# Side-chain swaps in a minibinder against an XH/XS domain-containing protein

The target is an XH/XS domain-containing protein from Forsythieae.

Target sequence: MADTNNGNAIVKPWTVIVANLPVRIDNNIRVDNCNINLKQHWKRQGYLINNFQPLYDYRGHSDFALVEFLRDMEGLKSAFLFDIAFAKKDRGKVEWEAALEQTDELFAWMVGEEDYNKNDIVGCHLTSNRDLISIANIQMQEARHYRMVLSNLRESLYSRAQNIQRSEFVSRVQFLIQMVDKHEIRFHLFCIRYSIAKEFNNLP

Starting binder sequence: MSELEKKEEELSEEEKKYQEVMDELEEKEEEYEASGRSKRLFSSFMYDMIDGHQKAFNILVKIFFLADEIIDLLKEE

The predicted pose of the binder on its target:
Amino acid sequence: MADTNNGNAIVKPWTVIVANLPVRIDNNIRVDNCNINLKQHWKRQGYLINNFQPLYDYRGHSDFALVEFLRDMEGLKSAFLFDIAFAKKDRGKVEWEAALEQTDELFAWMVGEEDYNKNDIVGCHLTSNRDLISIANIQMQEARHYRMVLSNLRESLYSRAQNIQRSEFVSRVQFLIQMVDKHEIRFHLFCIRYSIAKEFNNLP
Amino acid sequence: MSELEKKEEELSEEEKKYQEVMDELEEKEEEYEASGRSKRLFSSFMYDMIDGHQKAFNILVKIFFLADEIIDLLKEE
């Protein structure tokens, strides 16, 4: 049963939950039982991971870890790719919550509002130094940067094209400027239409 | 082929690439909307949109640099 509420929020820094970490008992304390360095393993595959944080409770090492990605847009893209990769293997959140039998495979999914608000070990760690935040704020800041770069190029090119008195080329430059104007409008509309902040109607 | 002709051909190629990227973005937006903004497609959709808009921006910047180089060549005669 699919619930469409997950599109309301993500957290910053961009975070993925990893579940079903291997643990073993050593002197009545749960300790790490993973045979490989997961952070380095995923970094070698190209994921832009900043931090890998196993979570602990009163018994020691829990079944969960948080994977933080780089704060920029490339990090966000990488976090989405990580989520997609696990979803393709049927090892996402839905499969984790529905699992009736034990398996040795890891599960992972990108943190959503539901995860952030849960009163459990994962939710508590998520809220300690992370914010539910709008992708739109990051995209709007990137859009302002791109707009400034293109505006400077546009002004310089138009002025230089006028000076060479080649009417056919001036017309071609005007067409290119129209392409940029159209692109800026389209990108702005995309940011509004698919803004997560607009949907959860809360944080800036 | 002269350097001017090479740059003009490069400019036309980049314009075509830009249009192809924008057509792909439009198609993916239509597919996502047709799915009813499916939760299962969200991460894939967002990745495609972010990646596609970045590609489009980089192509636009390259187009402007090519046009600027053409101006330099036209001035040289």

Every structure and outcome here is a computer prediction, with no laboratory measurement behind it.

## Trial 1: Leu11Gln/Gln54Tyr/Leu74Glu

The prediction for Leu11Gln/Gln54Tyr/Leu74Glu is severely impaired binding. In the starting binder, Leu11 rests against target Arg172, Gln54 hydrogen-bonds to target Glu74 and Lys77, and Leu74 covers target Ile164 and Phe169. The variant cannot be placed reliably, so its contacts are unknown. A charge facing that nonpolar pair is a plausible liability, but any of the swaps could contribute. The starting design remains the current lead.

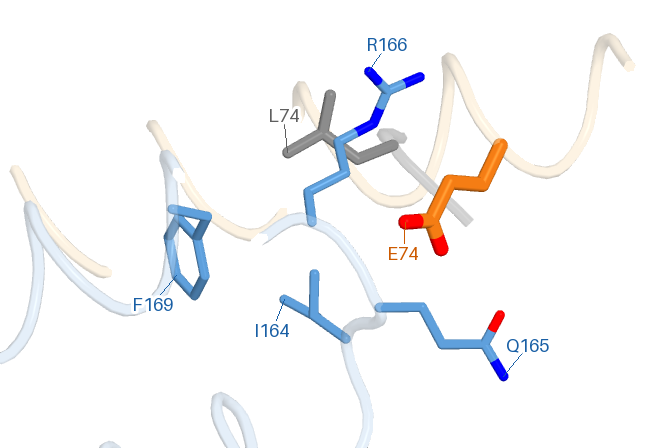
Leu74Glu beside target Ile164, Arg166 and Phe169, with the old side chain gray, the new one orange and target residues blue. These views use one predicted model apiece and draw its polar contacts as dashes; a bond that most other predictions lack is treated as absent in the text.

## Trial 2: Met22Arg

The Met22Arg variant's predicted grip is about as tight as before. Binder Met22 touches target His183 and Arg186; arginine keeps only Arg186, bringing like charges together. A new salt bridge from binder Glu29 to target Arg193 may offset that repulsion. The swap is not kept.

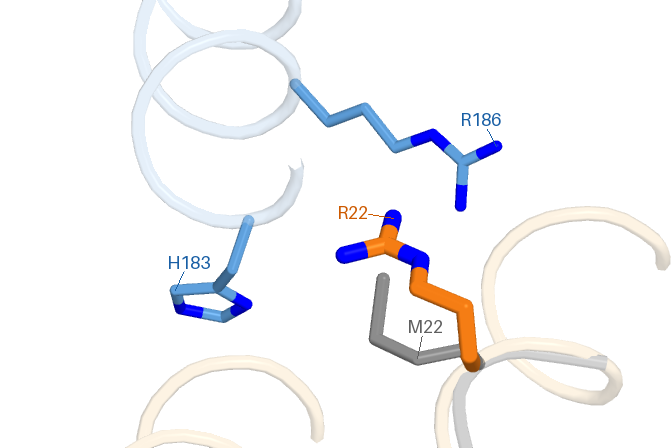
Met22Arg beside target His183 and Arg186.

## Trial 3: His53Trp

With His53Trp in place, modelled binding is stronger than for the current lead. Binder His53 lies against target Phe187 and Phe190. Tryptophan retains both and also reaches target His183 and Arg186, suggesting that its larger ring system covers this helical face more fully. Binder Leu60 and Phe64 also gain contacts, with target Met179 and Leu176 respectively. This variant becomes the current lead.

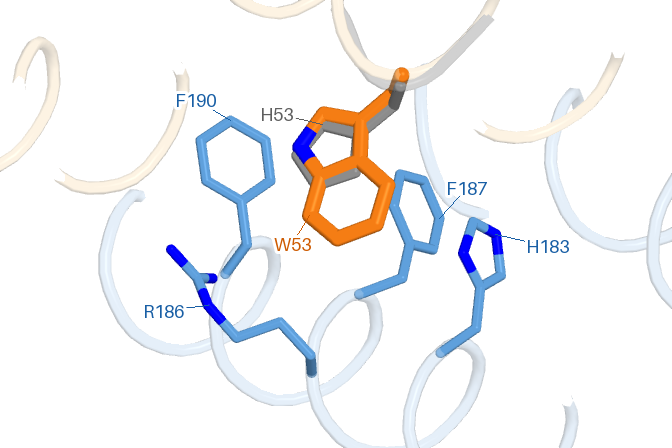
His53Trp with target His183, Arg186, Phe187 and Phe190.

## Trial 4: Glu15Gln/Lys39Arg/Asp68Gln

When Glu15Gln/Lys39Arg/Asp68Gln is applied, binding is expected to strengthen. Binder position 68 trades a salt bridge with target Arg160 for hydrogen bonds to Ser156, Arg160 and the Leu153 backbone; glutamine is longer than aspartate and can donate as well as accept them. Binder position 15 leaves target Arg172 and Leu176 for Met179 and His183, while position 39 has no stable partner before or after. The whole binder also shifts, further obscuring which swap matters. All three are carried forward.

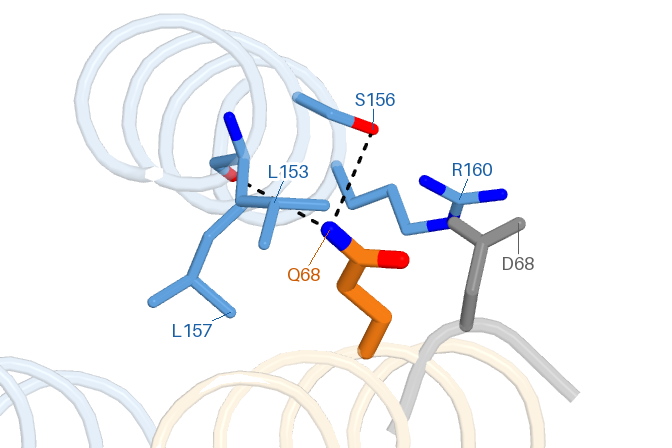
Asp68Gln with target Leu153, Ser156, Leu157 and Arg160.

## Trial 5: Asn58Lys/Phe64Leu/Leu74Met

As for Asn58Lys/Phe64Leu/Leu74Met, the design ends up with better predicted binding. Binder Lys58 reaches target Tyr146, where asparagine had no lasting contact. Binder Leu64 keeps the nonpolar target cluster of Leu150, Leu153, Leu157 and Val180 but drops the charged Arg154 and Glu184, perhaps a cleaner match. Binder Met74 retains target Phe169 and adds Arg166. The gain belongs to the combination, which becomes the current lead.

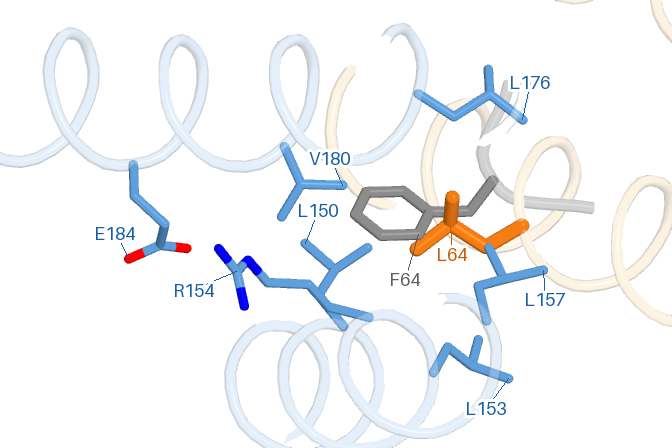
Phe64Leu among target Leu150, Leu153, Arg154, Leu157, Val180 and Glu184.

## Trial 6: Tyr47Thr/Phe57Trp/Ala67Thr

For Tyr47Thr/Phe57Trp/Ala67Thr, the computed result is essentially unaltered binding. Binder Tyr47 spans target Lys77, Phe80 and Leu81, whereas threonine only grazes Phe80. Binder Trp57 keeps every partner of the phenylalanine and adds target Glu184, and binder Thr67 adds target Leu176. Gains and losses may cancel, or each may be small. The current lead stands.

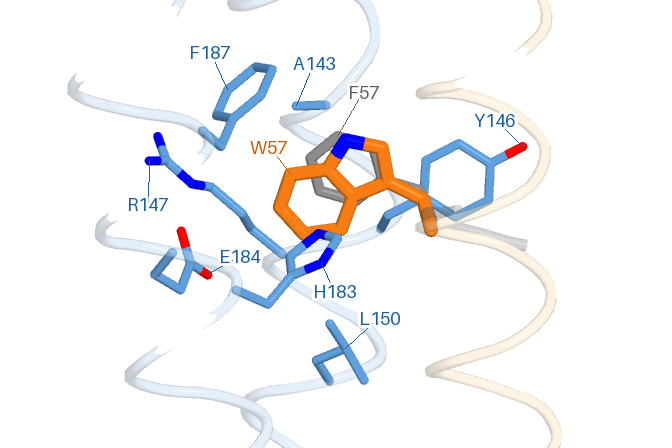
Phe57Trp among target Tyr146, Leu150, His183, Glu184 and Phe187.

## Trial 7: Tyr18Phe/Met46Gln/Phe57Asp

The Tyr18Phe/Met46Gln/Phe57Asp variant's modelled grip is looser than before. Binder Asp57 gains a salt bridge to target Arg147 and a hydrogen bond to His183, but loses the ring's contacts with Ala143, Leu150 and Phe187. Binder Phe18 lacks the hydroxyl that bonded to target His183, and binder Gln46 sets a polar amide against target Phe80 and Ile135. The new polar bonds apparently cannot repay these combined costs, and the swaps are dropped.

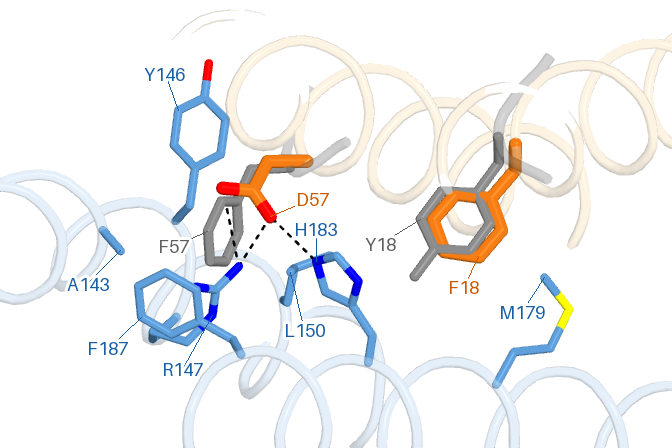
Phe57Asp and Tyr18Phe with target Tyr146, Arg147, Met179, His183 and Phe187.

## Trial 8: Leu11Asp/Glu26Asn/Phe42Leu

With Leu11Asp/Glu26Asn/Phe42Leu in place, predicted binding is weaker than for the current lead. Binder Asp11 gains a salt bridge to target Arg172, while Asn26 reduces one with target Arg186 to a hydrogen bond. Binder position 42 leaves target Asn5 and Ile10 for Gly7, and nearby binder Arg37 and Ser38 lose hydrogen bonds to target Asn8 and Asp3. The phenyl ring may help seat the target's N-terminal segment. None of the swaps is kept.

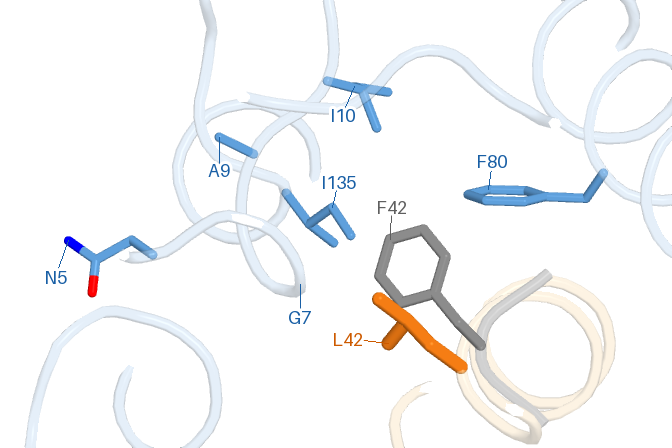
Phe42Leu near target Asn5, Gly7 and Ile10.

## Trial 9: Glu33Asp/Ile50Met/Gln54Leu

When Glu33Asp/Ile50Met/Gln54Leu is applied, binding is expected to weaken sharply. Binder Ile50 nests among target Met73, Leu76, Lys77, Phe80 and Ile135; methionine instead meets Gln139, Met140 and Phe187. Binder position 54 loses its hydrogen bond to target Lys77, and position 33 exchanges one with target Tyr194 for a salt bridge to Arg193. Such a turnover of partners suggests that the interface has rearranged after losing an anchor. The current lead is retained.

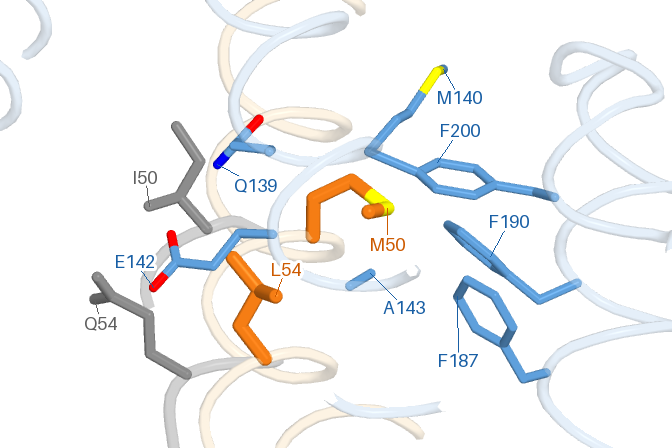
Ile50Met and Gln54Leu with target Gln139, Met140, Glu142, Ala143 and Phe187.

## Trial 10: Gln15Leu

As for Gln15Leu, the design is predicted to bind about as well as before. In the current lead, binder Gln15 only brushes target Phe175, Leu176 and Met179. Leucine settles against Met179, but binder Leu60 loses that same partner, so the net change is probably small. The swap is set aside.

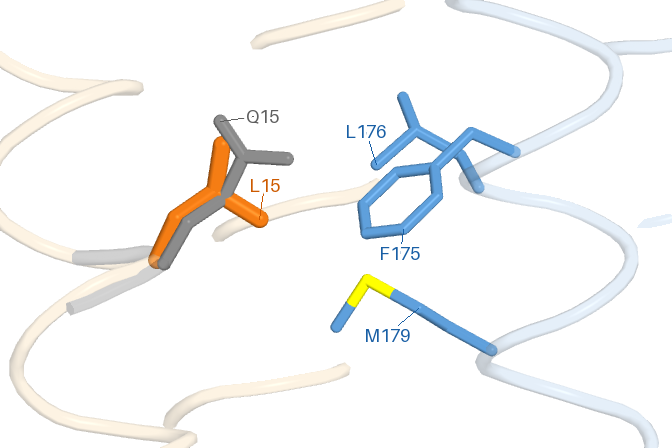
Gln15Leu near target Phe175, Leu176 and Met179.

## Trial 11: Trp53Tyr/Leu64Ile/Gln68Asn

The prediction for Trp53Tyr/Leu64Ile/Gln68Asn is greatly impaired binding. Each swap looks conservative, yet each sheds contacts: binder position 53 loses target Arg186, position 64 loses target Leu150 and Val180, and position 68 hydrogen-bonds to target Arg160 in place of Ser156. Isoleucine branches closer to the backbone than leucine, so shape may matter here as much as hydrophobicity. The swaps are discarded.

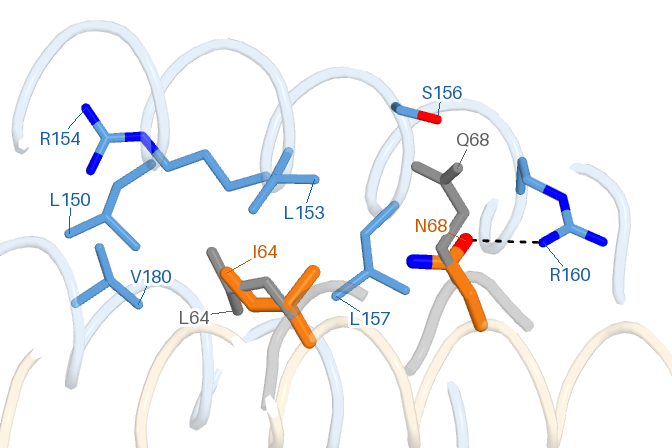
Leu64Ile and Gln68Asn with target Leu150, Leu153, Ser156, Arg160 and Val180.

## Trial 12: Arg39Lys/Gln68Asn/Lys75Leu

The Arg39Lys/Gln68Asn/Lys75Leu variant's computed grip is neither clearly tighter nor looser. In the current lead, binder Arg39 forms a salt bridge with target Glu114, and lysine preserves it. Binder Leu75 removes a positive charge near target Arg160 and touches Ile164. Binder Asn68 here bonds to both target Ser156 and Arg160, suggesting that it does not by itself explain trial 11. The current lead is unchanged.

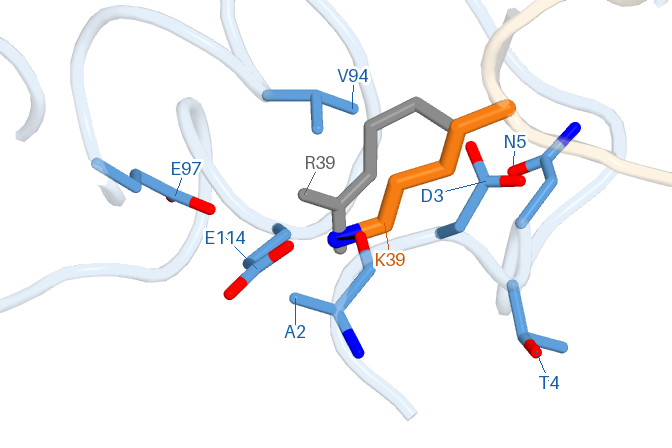
Arg39Lys with target Asp3, Thr4, Asn5, Val94 and Glu114.

## Trial 13: Tyr47Trp/Phe57Thr/Asp72Trp

With Tyr47Trp/Phe57Thr/Asp72Trp in place, modelled binding is weaker than for the current lead. Binder Thr57 keeps only target Tyr146 and His183, Trp47 loses target Leu81, and Trp72 gives up a salt bridge to target Arg160 without finding a stable partner. Alongside trials 6 and 7, this suggests that position 57 prefers a large aromatic group, although it is never changed alone. The swaps are not adopted.

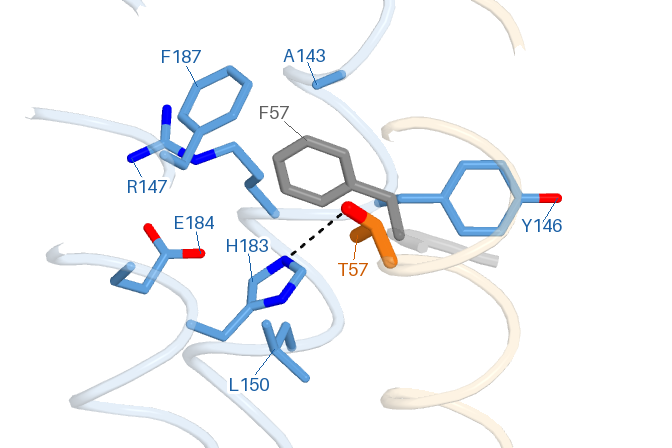
Phe57Thr among target Tyr146, Leu150, His183 and Phe187.

## Trial 14: Arg39Asp/Lys58Thr/Glu77Leu

When Arg39Asp/Lys58Thr/Glu77Leu is applied, binding is expected to weaken greatly. Binder Arg39 engages target Asp3, Lys93, Val94 and Glu114, whereas aspartate makes only a hydrogen bond to Asn5. Binder Thr58 loses target Tyr146, and binder position 77 has no regular partner either way. Since lysine is tolerated at position 39, charge reversal near acidic target residues is a likely contributor. The current lead stays.

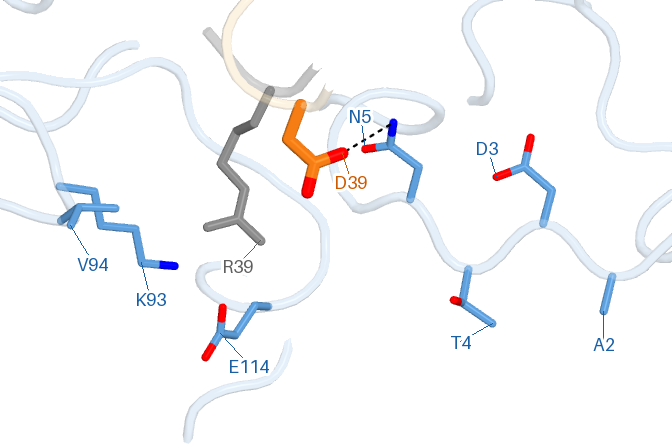
Arg39Asp with target Asp3, Asn5, Lys93, Val94 and Glu114.

## Trial 15: Arg40Gly/Phe42Tyr/Ile63Gln

As for Arg40Gly/Phe42Tyr/Ile63Gln, the design ends up with far worse predicted binding. Glycine removes binder Arg40's salt bridges to target Asp3 and Glu95, and may destabilize its helix. Binder Tyr42 leaves target Asn5 and Ile10 and merely skims Tyr194 and Ser195. Binder Gln63 makes fuller contact with target Leu176, so the damage more plausibly lies around the target's N-terminus. The swaps are rejected.

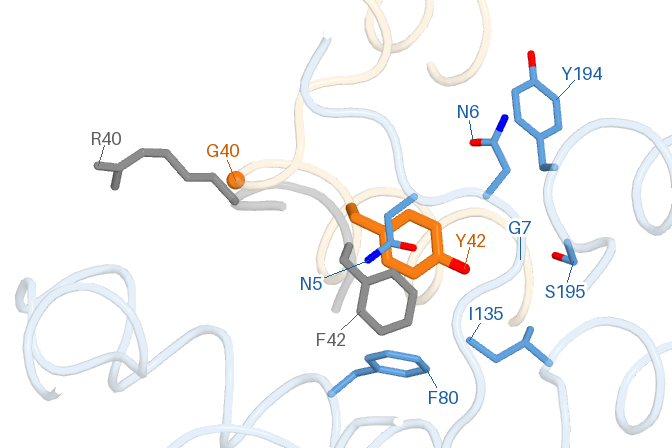
Phe42Tyr and Arg40Gly with target Asn5, Gly7, Tyr194 and Ser195.

## Trial 16: Met49Trp

For Met49Trp, the computed result is severely impaired binding. Binder Met49 lies against target Phe190, and its backbone hydrogen-bonds to target Gln139. Tryptophan touches target Ile135, Gln139 and Phe190, but that bond disappears, as do those from binder Arg37 and Ser38 to target Asn8 and Asp3. The bulky ring may displace the binder, though its own contacts do not explain so large a loss. The swap is not kept.

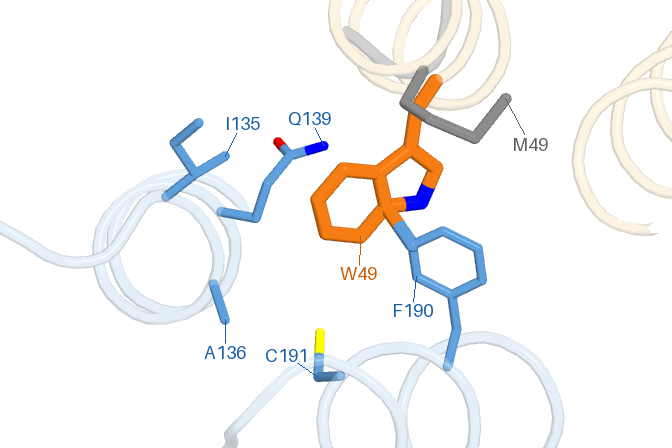
Met49Trp with target Ile135, Gln139 and Phe190.

## The resulting design

The best design is that of trial 5, carrying Glu15Gln/Lys39Arg/His53Trp/Asn58Lys/Phe64Leu/Asp68Gln/Leu74Met. Its predicted binding is far better than the starting design's, and its interface is modelled with confidence.

Final binder sequence: MSELEKKEEELSEEQKKYQEVMDELEEKEEEYEASGRSRRLFSSFMYDMIDGWQKAFKILVKILFLAQEIIDLMKEE

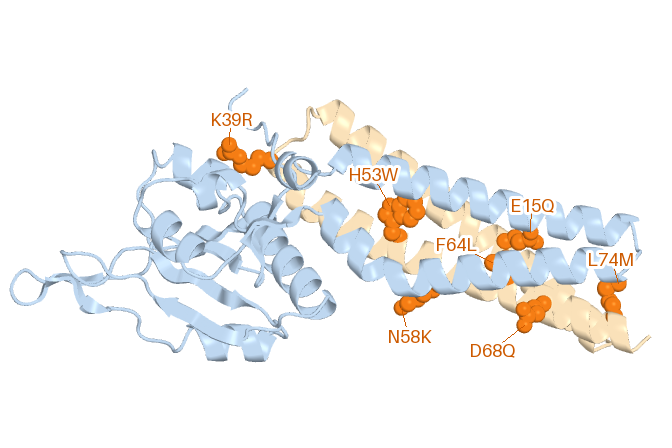
The final complex, with the target pale blue, the binder pale orange and side chains that differ from the start as orange spheres.

## What this target wants from a binder

The predictions favor a long nonpolar face on the binder's second helix. Binder Trp53, the only gain traced to a single swap, covers target His183, Arg186, Phe187 and Phe190. Evidence from combined swaps supports an aromatic ring at binder position 57 against target Tyr146 and Leu150, leucine at 64 against target Leu153 and Val180, and nonpolar residues such as Met46 and Ile50 over target Phe80.

Around this core, the favored designs match polar partners. Positive side chains at binder positions 39 and 40 face target Asp3, Glu95 and Glu114, with binder Phe42 against the target's N-terminal segment. Binder Gln54 bonds to target Lys77, while an amide at 68 and an acid at 72 engage target Ser156 and Arg160.

The predictions most directly disfavor tryptophan at binder position 49. With less certainty, they argue against small polar residues at 57, acids at 39 or 74, glycine at 40 and isoleucine at 64. Added bulk appears useful only where the target has room for it, and a new salt bridge does not reliably make up for lost packing.